The site on this anti-sigma factor antagonist from Nitrospira sp. poses a mixed chemical problem. An exposed strand edge offers backbone groups for hydrogen bonding, while the helix beside it runs from a patch of small, mostly nonpolar side chains into long polar ones. The binder, a nanobody (VHH), has to fit strand and helix at once. Every structure and every verdict on binding here is computed, not measured.

Target sequence: MVIETIDQGNGTIVLSFNGRCDFKARHAYQVALDQAFQKNPKLVIMDFAHVSYIDSAGLGLISLSHKKFSEKAMRLVIAAPSDPVKQILNLANMGKHVPICDSIAAAGQTAIPPR

Starting nanobody: QVQLVESGGGLVQAGDSLRLSCAASGRTSSLGSMAWFRQAPGKEREFVAAIALDVEVRYYADSVRGRFTISKDNAKNTVNLRMNSLKSEDTAIYYCAAIRPGRDLLSPRPSSYDYWGQGTQVTVSS

A model of the two together, with the target as the first chain:
Amino acid sequence: MVIETIDQGNGTIVLSFNGRCDFKARHAYQVALDQAFQKNPKLVIMDFAHVSYIDSAGLGLISLSHKKFSEKAMRLVIAAPSDPVKQILNLANMGKHVPICDSIAAAGQTAIPPR
Amino acid sequence: QVQLVESGGGLVQAGDSLRLSCAASGRTSSLGSMAWFRQAPGKEREFVAAIALDVEVRYYADSVRGRFTISKDNAKNTVNLRMNSLKSEDTAIYYCAAIRPGRDLLSPRPSSYDYWGQGTQVTVSS
């Protein structure tokens, strides 16, 4: 798992994931999300365009991040998952908690009221 | 206790590519991340990119996204910056920096970094 961070300077951080979102990704995932979280963003976009695989370990990581971000009224959104990955996210009902958008641009336009 | 040496700067044309390298020596096992900053004449030192040394996590300034790539070779204690599609506004002295593990591991702030190189000049002519 390779993760690239872009701070857009408008309260939005984009995390671009490349590779498998499984148990082996946990350390890189945690570093990237912790570094993004401590920058106090309004929105974190998880760009999944290059994510080739996700399993229950990957879903668990996202769920924990959702809980942590929602406690601070920070938005977390998944953008551009491939069809196989999107199917797994939908089967896990992830979209109920973490919005799933077709693109980074669409994710940046998501109007979710703060809790 | 850590020394950083940049190389690979020079004069290039707009649109060209250039590769900078930063070699770390000394107690390099104490480092958590390495980064590139740049400073144009009359401007403050600006964050370019950072990379974590223990995981594959990279951080880029928005101004260089898609054009610059930071990478590492842990066996050689070297971090590289490949710069594609160079523009005149990329003209600057480029500095390598390093920080110990901690809360500011991938920081865009110069004040967070413990070690600095001497800098290498990159000049992009139109």
């Amino acid at each position: 798992m390779v993760i690239e961070t872009i701070d857009q300077g408008n309260g939005t951080i984009v995390l671009s994931f490349n590779g498998r979102c499984d148990f082996k990704a946990r350390h890189a995932y945690q570093v990237a999300l912790d570094q993004a979280f401590q920058k106090n963003p309004k929105l974190v976009i998880m760009d999944f365009a290059h994510v080739s695989y996700i399993d229950s370990a990957g879903l668990g990581l996202i769920s924990l991040s959702h809980k942590k971000f929602s406690e601070k009224a920070m938005r977390l959104v998944i953008a551009a998952p491939s069809d196989p990955v999107k199917q797994i996210l939908n089967l896990a009902n992830m979209g109920k908690h973490v919005p799933i958008c077709d693109s980074i641009a669409a994710a940046g336009q998501t109007a979710i009221p703060p809790r | 206790q850590v020394q950083l040496v940049e190389s690979g700067g020079g004069l290039v044309q707009a649109g060209d590519s250039l590769r900078l390298s930063c070699a770390a020596s000394g107690r390099t096992s104490s480092l958590g991340s390495m980064a590139w900053f740049r400073q144009a004449p009359g401007k403050e030192r600006e964050f370019v990119a950072a990379i974590a040394l223990d995981v594959e996590v990279r951080y880029y300034a928005d101004s260089v996204r898609g054009r610059f790539t930071i990478s590492k070779d842990n066996a050689k204690n070297t971090v590289n910056l490949r710069m594609n599609s160079l523009k005149s506004e990329d003209t600057a002295i480029y500095y390598c920096a390093a920080i110990r593990p901690g809360r500011d591991l991938l920081s865009p702030r110069p004040s967070s970094y413990d070690y600095w190189g001497q800098g290498t000049q990159v000049t992009v002519s139109s």

Numbering runs sequentially along each chain and follows no antibody scheme. All target residues mentioned lie between Met1 and Lys39, and higher numbers belong to the binder.

In the starting model, binder Glu56 and Arg58 of CDR2 and framework Tyr60 pair their backbones with the target strand at Ile3 and Thr5. Binder Val55 and Val57 rest on the helix, and CDR3 reaches target Gln35 and Lys39. Each round mutates the baseline, meaning the best design so far, and mutations carry forward only when they improve on it.

Round 1 changes Arg103 to Leu and Asp104 to Tyr in CDR3. Arg103 has a backbone hydrogen bond to target Gln35, and Asp104 grazes Gln35 and Gln38. Binding drops sharply, per the model. The variant has no reliable pose, so its contacts cannot be read. Trading charged residues for hydrophobic bulk may suit this polar stretch poorly, though neither mutation is isolated.

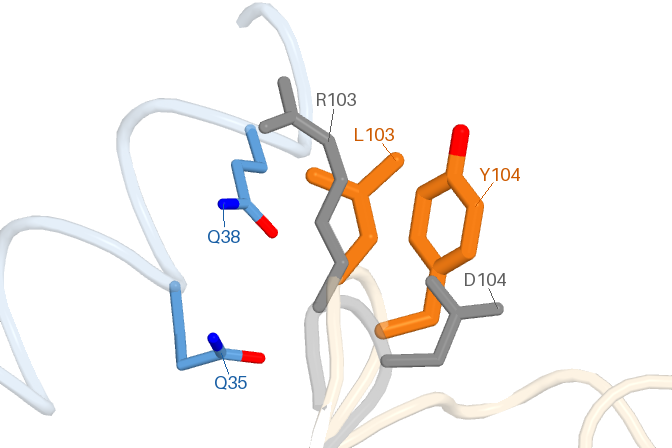
Arg103 to Leu and Asp104 to Tyr near target Gln35 and Gln38, with old side chains gray, new ones orange and target residues blue. In every panel, a dashed line is a polar contact in that particular model; the text follows the consensus of the predictions, so the two can differ.

Round 2 pairs Val55 to Tyr in CDR2 with Leu105 to Ser in CDR3. Val55 sits against target His27, Ala28 and Val31, while Leu105 makes a backbone hydrogen bond to Gln35. The binder ends up with far worse predicted binding. It cannot be placed with confidence. Tyrosine may be too large for the helical patch, but the loss of leucine could also matter.

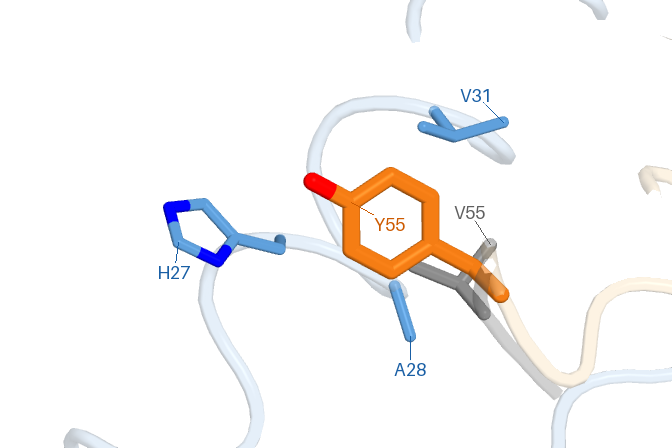
Val55 to Tyr beside target His27, Ala28 and Val31.

Round 3 takes Arg103 to Lys and Leu106 to Met in CDR3. Both original residues form backbone hydrogen bonds to target Gln35, and Leu106 also bonds to Lys39. With these in place, modelled binding is weaker than the baseline's. The bonds to Gln35 survive, but the one to Lys39 goes. Flexible methionine may seat the loop less well, although the lysine could share the cost.

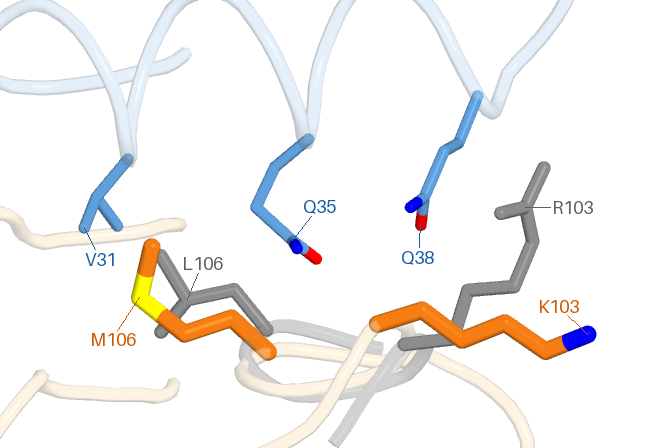
Leu106 to Met and Arg103 to Lys with target Val31, Gln35 and Gln38.

Round 4 tries Tyr59 to Asn in CDR2, where the ring lies against target Thr5, Asp7 and Lys39. Binding falls steeply, per the model. Asparagine reaches only Thr5, and binder Leu106 loses its backbone bonds to Gln35 and Lys39. A large ring here probably fills the space between strand and helix and helps support CDR3.

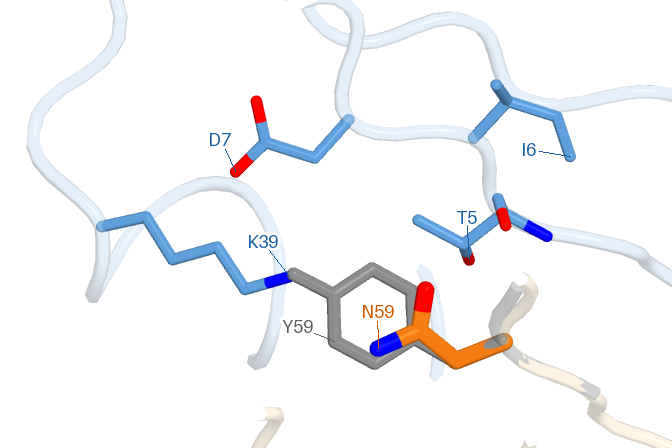
Tyr59 to Asn among target Thr5, Ile6, Asp7 and Lys39.

Round 5 changes Val55 to Met, at the contact with target His27, Ala28 and Val31. The binder comes out binding much worse in the prediction. No dependable pose emerges. Since this mutation stands alone, it suggests that hydrophobicity is not enough and that the patch needs valine's compact, branched shape.

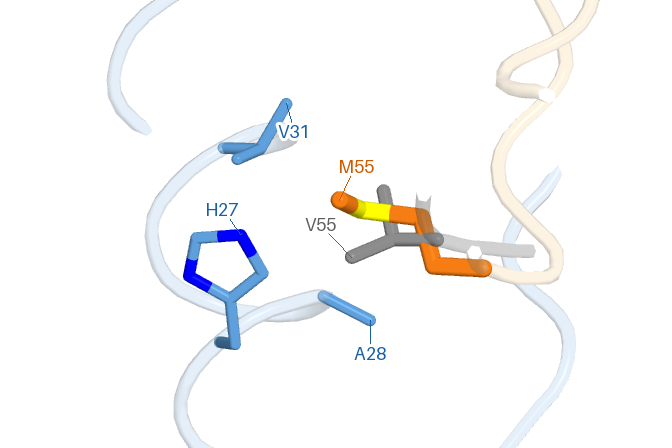
Val55 to Met beside target His27, Ala28 and Val31.

Round 6 combines Val55 to Thr with Leu105 to Phe. The valine covers the same helical patch, and the leucine has its backbone bond to target Gln35. With both in place, computed binding is far weaker than the baseline's. The model settles on no trustworthy arrangement. Threonine keeps valine's shape but brings a hydroxyl to a largely nonpolar contact, a plausible penalty that cannot be separated from the added bulk at 105.

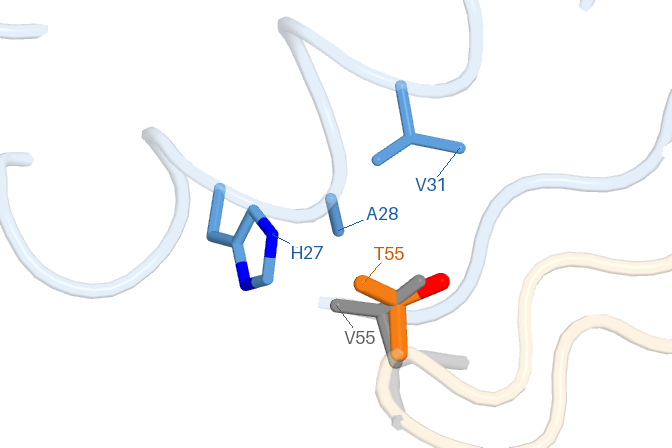
Val55 to Thr, laid onto the earlier design's pose, with target His27, Ala28 and Val31.

Round 7 tries Glu56 to Asp in CDR2. The glutamate touches target Val2 and pairs its backbone with Ile3. Binding rises, per the model, and Asp56 joins the baseline. Aspartate makes the same contacts, so they do not explain the gain. One possibility is that a shorter side chain of the same charge has less freedom to lose on binding.

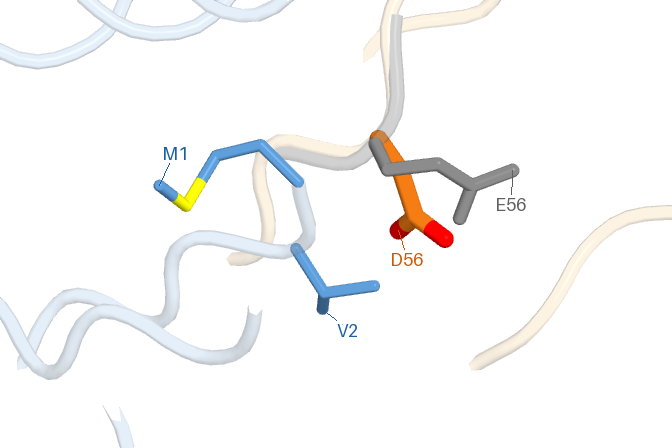
Glu56 to Asp near target Met1 and Val2.

Round 8 makes Tyr59 to Phe and Arg103 to Lys. In this baseline, Tyr59 contacts target Thr5, Asp7 and Lys39, while Arg103 only brushes Gln35 and Gln38. The binder ends up with worse predicted binding. Phe59 keeps the ring's contacts and Lys103 makes a backbone hydrogen bond to Gln35, which leaves the decline without an evident structural cause.

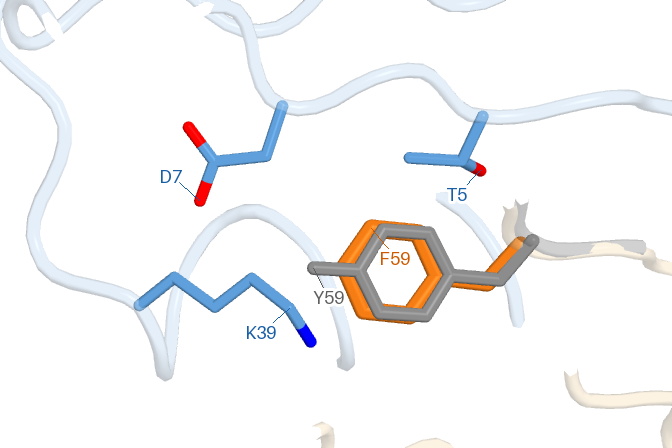
Tyr59 to Phe with target Thr5, Asp7 and Lys39.

Round 9 couples Tyr59 to Phe with Leu106 to Trp. Tyr59 lies on target Thr5, Asp7 and Lys39, and Leu106 has backbone bonds to Gln35 and Lys39. With this pair in place, modelled binding is stronger than the baseline's, and both mutations carry forward. Phe59 now meets Thr5 and Gln35, Trp106 leans on Lys39 in place of the backbone bonds, and binder Leu105 gains packing against Gln35. The broad indole may suit the aliphatic stem of the target lysine. The contrast with round 8 points toward tryptophan, but that round also changed position 103, so the credit stays with the pair.

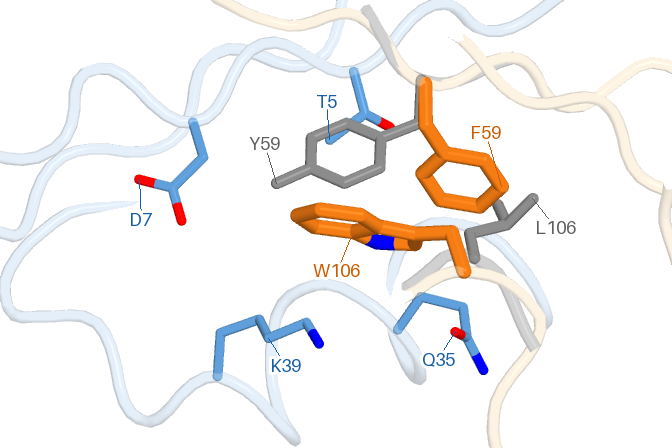
Tyr59 to Phe and Leu106 to Trp with target Thr5, Asp7, Gln35 and Lys39.

Round 10 tries Arg103 to Lys alone, where the arginine now has a backbone hydrogen bond to target Gln35. Binding holds steady, per the model, and the baseline keeps arginine. Lysine retains that bond and adds one to Gln38. Contacts made through the backbone probably depend little on which long cation is attached.

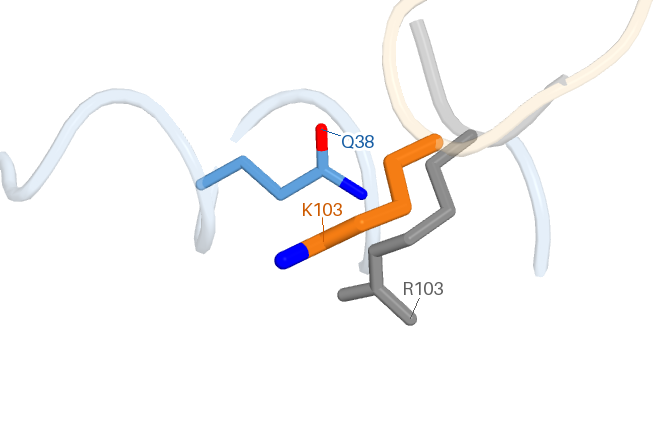
Arg103 to Lys near target Gln38.

Round 11 changes Arg58 to Tyr in CDR2. The arginine pairs its backbone with target Ile3 and Thr5, lies across Val2 and Glu4, and forms a salt bridge with Glu4. The binder is predicted to end up binding worse. Tyrosine preserves the pairing and packing but not the bridge. New contacts from binder Tyr60 and Trp106 to target Asp7, and from binder Asp62 to target Gln8, do not make up the difference, which suggests that positive charge near Glu4 is useful.

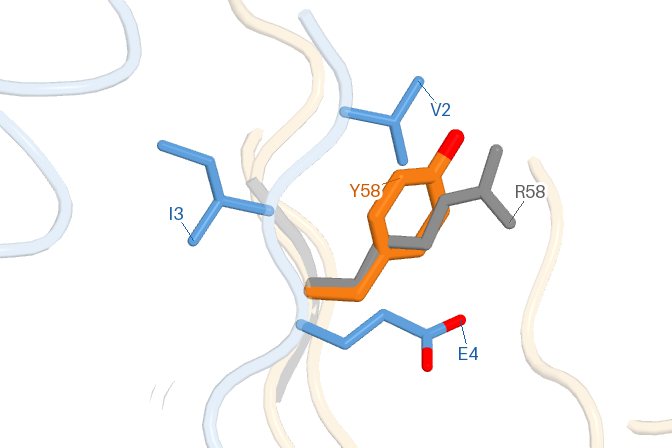
Arg58 to Tyr alongside target Val2, Ile3 and Glu4.

Round 12 introduces Ile99 to Val and Pro108 to Lys, at CDR3 positions with no consistent target contact. With these in place, computed binding is stronger than the baseline's, and both are kept. Val99 still makes no steady contact, while Lys108 rests against target Asp7 and forms a salt bridge with it. Binder Trp106 gains packing on Thr5 and Asp7 and a backbone bond to Gln35, though Arg58 loses its bridge to Glu4. The benefit could come from the new charge pair, from a loop that settles better without proline, or indirectly from Val99.

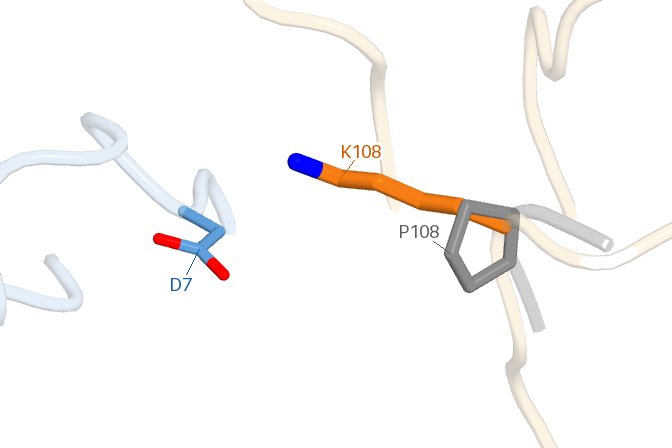
Pro108 to Lys near target Asp7.

Round 13 tries Arg103 to Lys on this new baseline, in which the arginine has backbone bonds to target Gln35 and Gln38. Binding stays about level, per the model, so arginine remains. Lysine makes the same bonds, again consistent with a position that works mainly through its backbone.

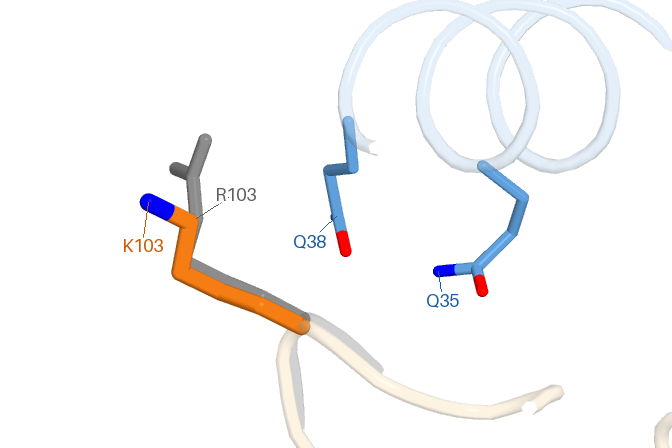
Arg103 to Lys with target Gln35 and Gln38.

Round 14 takes Arg58 to Ala and Phe59 to Ser. Arg58 runs along the target strand from Val2 to Thr5, and Phe59 contacts Thr5 and Gln35. The binder ends up with much poorer predicted binding. Its placement is too uncertain to assign contacts. Cutting back both side chains probably strips away packing that supports the strand pairing, in line with rounds 4 and 11.

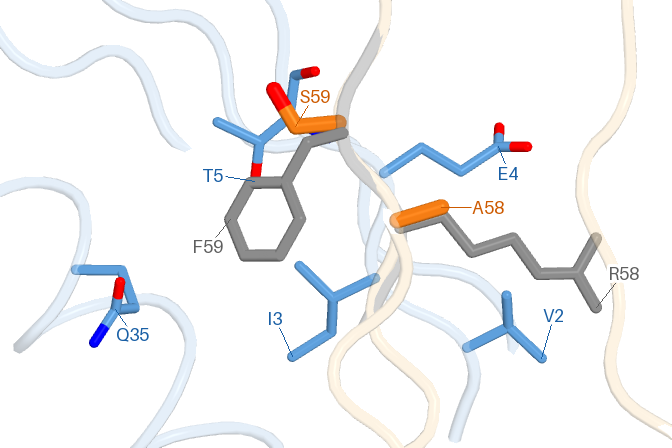
Arg58 to Ala and Phe59 to Ser, laid onto the earlier design's pose, with target Val2, Ile3, Glu4, Thr5 and Gln35.

Round 15 makes Asp56 to Glu and Leu105 to Ile. Asp56 touches target Val2 and pairs with Ile3, while Leu105 both packs against Gln35 and has a backbone bond to it. With these in place, modelled binding is far weaker than the baseline's. All those contacts persist, and binder Arg58 even regains its bridge to Glu4, so the contacts do not account for the drop. Undoing round 7 likely contributes, and isoleucine's branch near the backbone may strain CDR3.

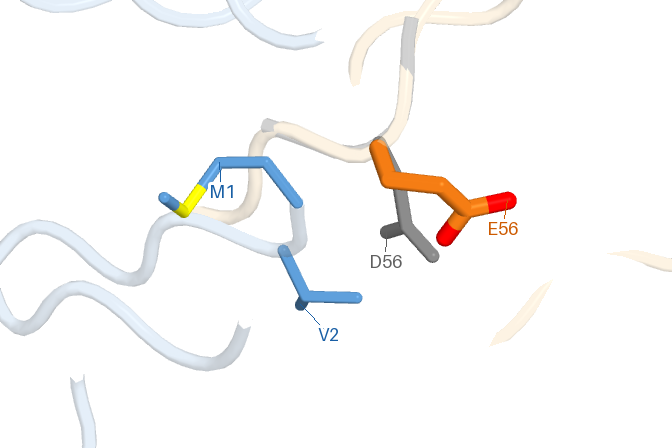
Asp56 to Glu near target Met1 and Val2.

Round 16 tries Lys108 to His, where the lysine has packing and a salt bridge with target Asp7. Binding is essentially unchanged, per the model, and lysine stays. Histidine only skims Asp7. The bridge therefore looks dispensable, and the gain in round 12 may owe more to removing proline or to Val99.

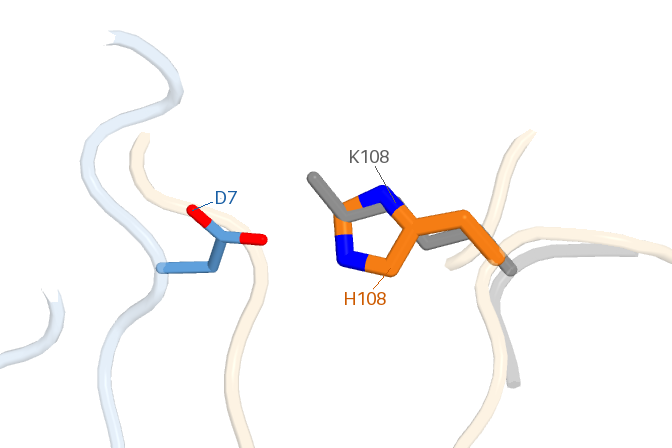
Lys108 to His near target Asp7.

Round 17 combines Arg58 to Val with Arg103 to Ser. Arg58 covers target Val2 and Glu4 while pairing with Ile3 and Thr5, and Arg103 has backbone bonds to Gln35 and Gln38. The binder comes out binding worse in the prediction. The backbone bonds hold at both positions, but Val58 no longer reaches Val2, and binder Trp106 loses contact with Thr5. Lost reach and charge at 58 are a plausible cause, though the serine may contribute.

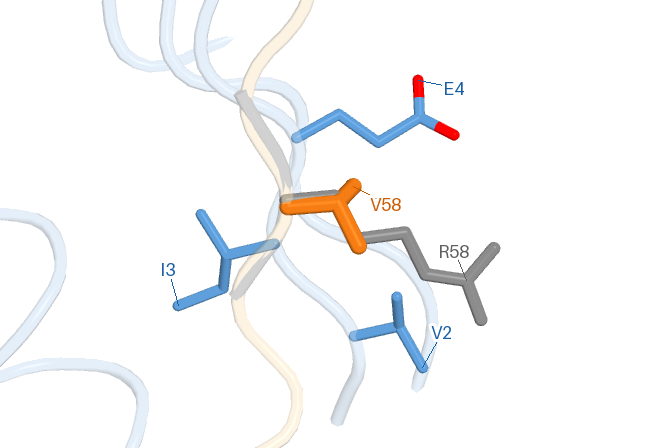
Arg58 to Val alongside target Val2, Ile3 and Glu4.

Round 18 changes Phe59 to His and Asp104 to Thr. Phe59 sits on target Thr5 and Gln35, and Asp104 now has a salt bridge with Lys39. With both in place, computed binding is much weaker than the baseline's. His59 keeps only Thr5, and Thr104 loses the bridge and hardly reaches Gln35. Binder Arg103 gives up its backbone bonds and Asp62 leaves target Ile6, although Arg58 recovers its bridge to Glu4. The smaller, more polar ring and the missing charge may together loosen the hold on the helix.

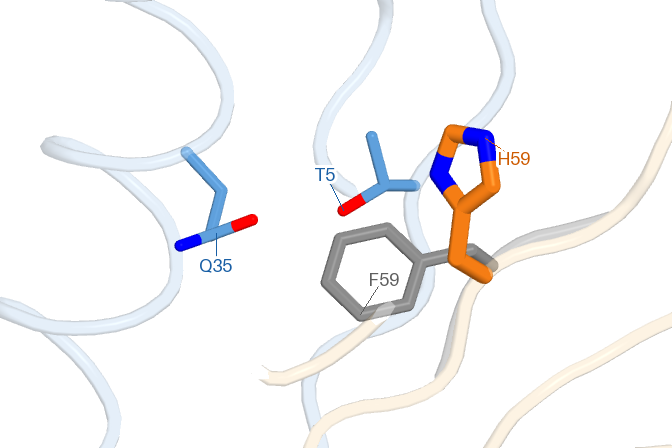
Phe59 to His with target Thr5 and Gln35.

The best design overall is the baseline set in round 12, carrying Glu56 to Asp, Tyr59 to Phe, Ile99 to Val, Leu106 to Trp and Pro108 to Lys. It is predicted to bind far better than the starting nanobody, and its interface is modelled with confidence.

Final nanobody: QVQLVESGGGLVQAGDSLRLSCAASGRTSSLGSMAWFRQAPGKEREFVAAIALDVDVRFYADSVRGRFTISKDNAKNTVNLRMNSLKSEDTAIYYCAAVRPGRDLWSKRPSSYDYWGQGTQVTVSS

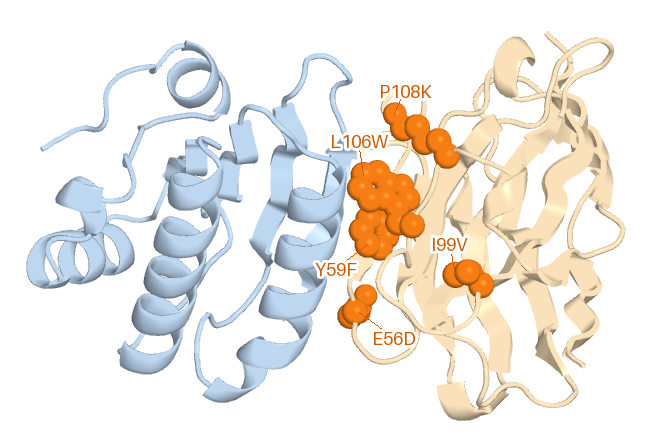
The whole final complex, with the target pale blue, the binder pale orange and the side chains that differ from the start as orange spheres.

Against this target, the predictions favor a binder that pairs its backbone with the exposed strand through positions 56, 58 and 60 while covering the neighbouring helix. Along the strand, they prefer aspartate to glutamate at 56, and a long, positive arginine at 58 across target Val2 and Glu4. On the helix they favor compact, nonpolar valine at 55, accompanied by Val57, which is never varied. Between strand and helix they favor a large aromatic ring at 59, with phenylalanine doing well when joined by tryptophan at 106.

In CDR3, the favored arrangement keeps backbone hydrogen bonds to target Gln35, Gln38 and Lys39, with binder Asp104 near Lys39 and Leu105 against Gln35, though 104 and 105 are only ever changed alongside other positions. Arginine and lysine serve about equally at 103, as do lysine and histidine at 108 in a loop carrying Val99. The predictions argue against longer or more polar side chains at 55, uncharged replacements at 58, and small or more polar ones at 59. They also give no reason to chase an extra hydrogen bond or salt bridge at the expense of the packing that appears to hold both loops on the target.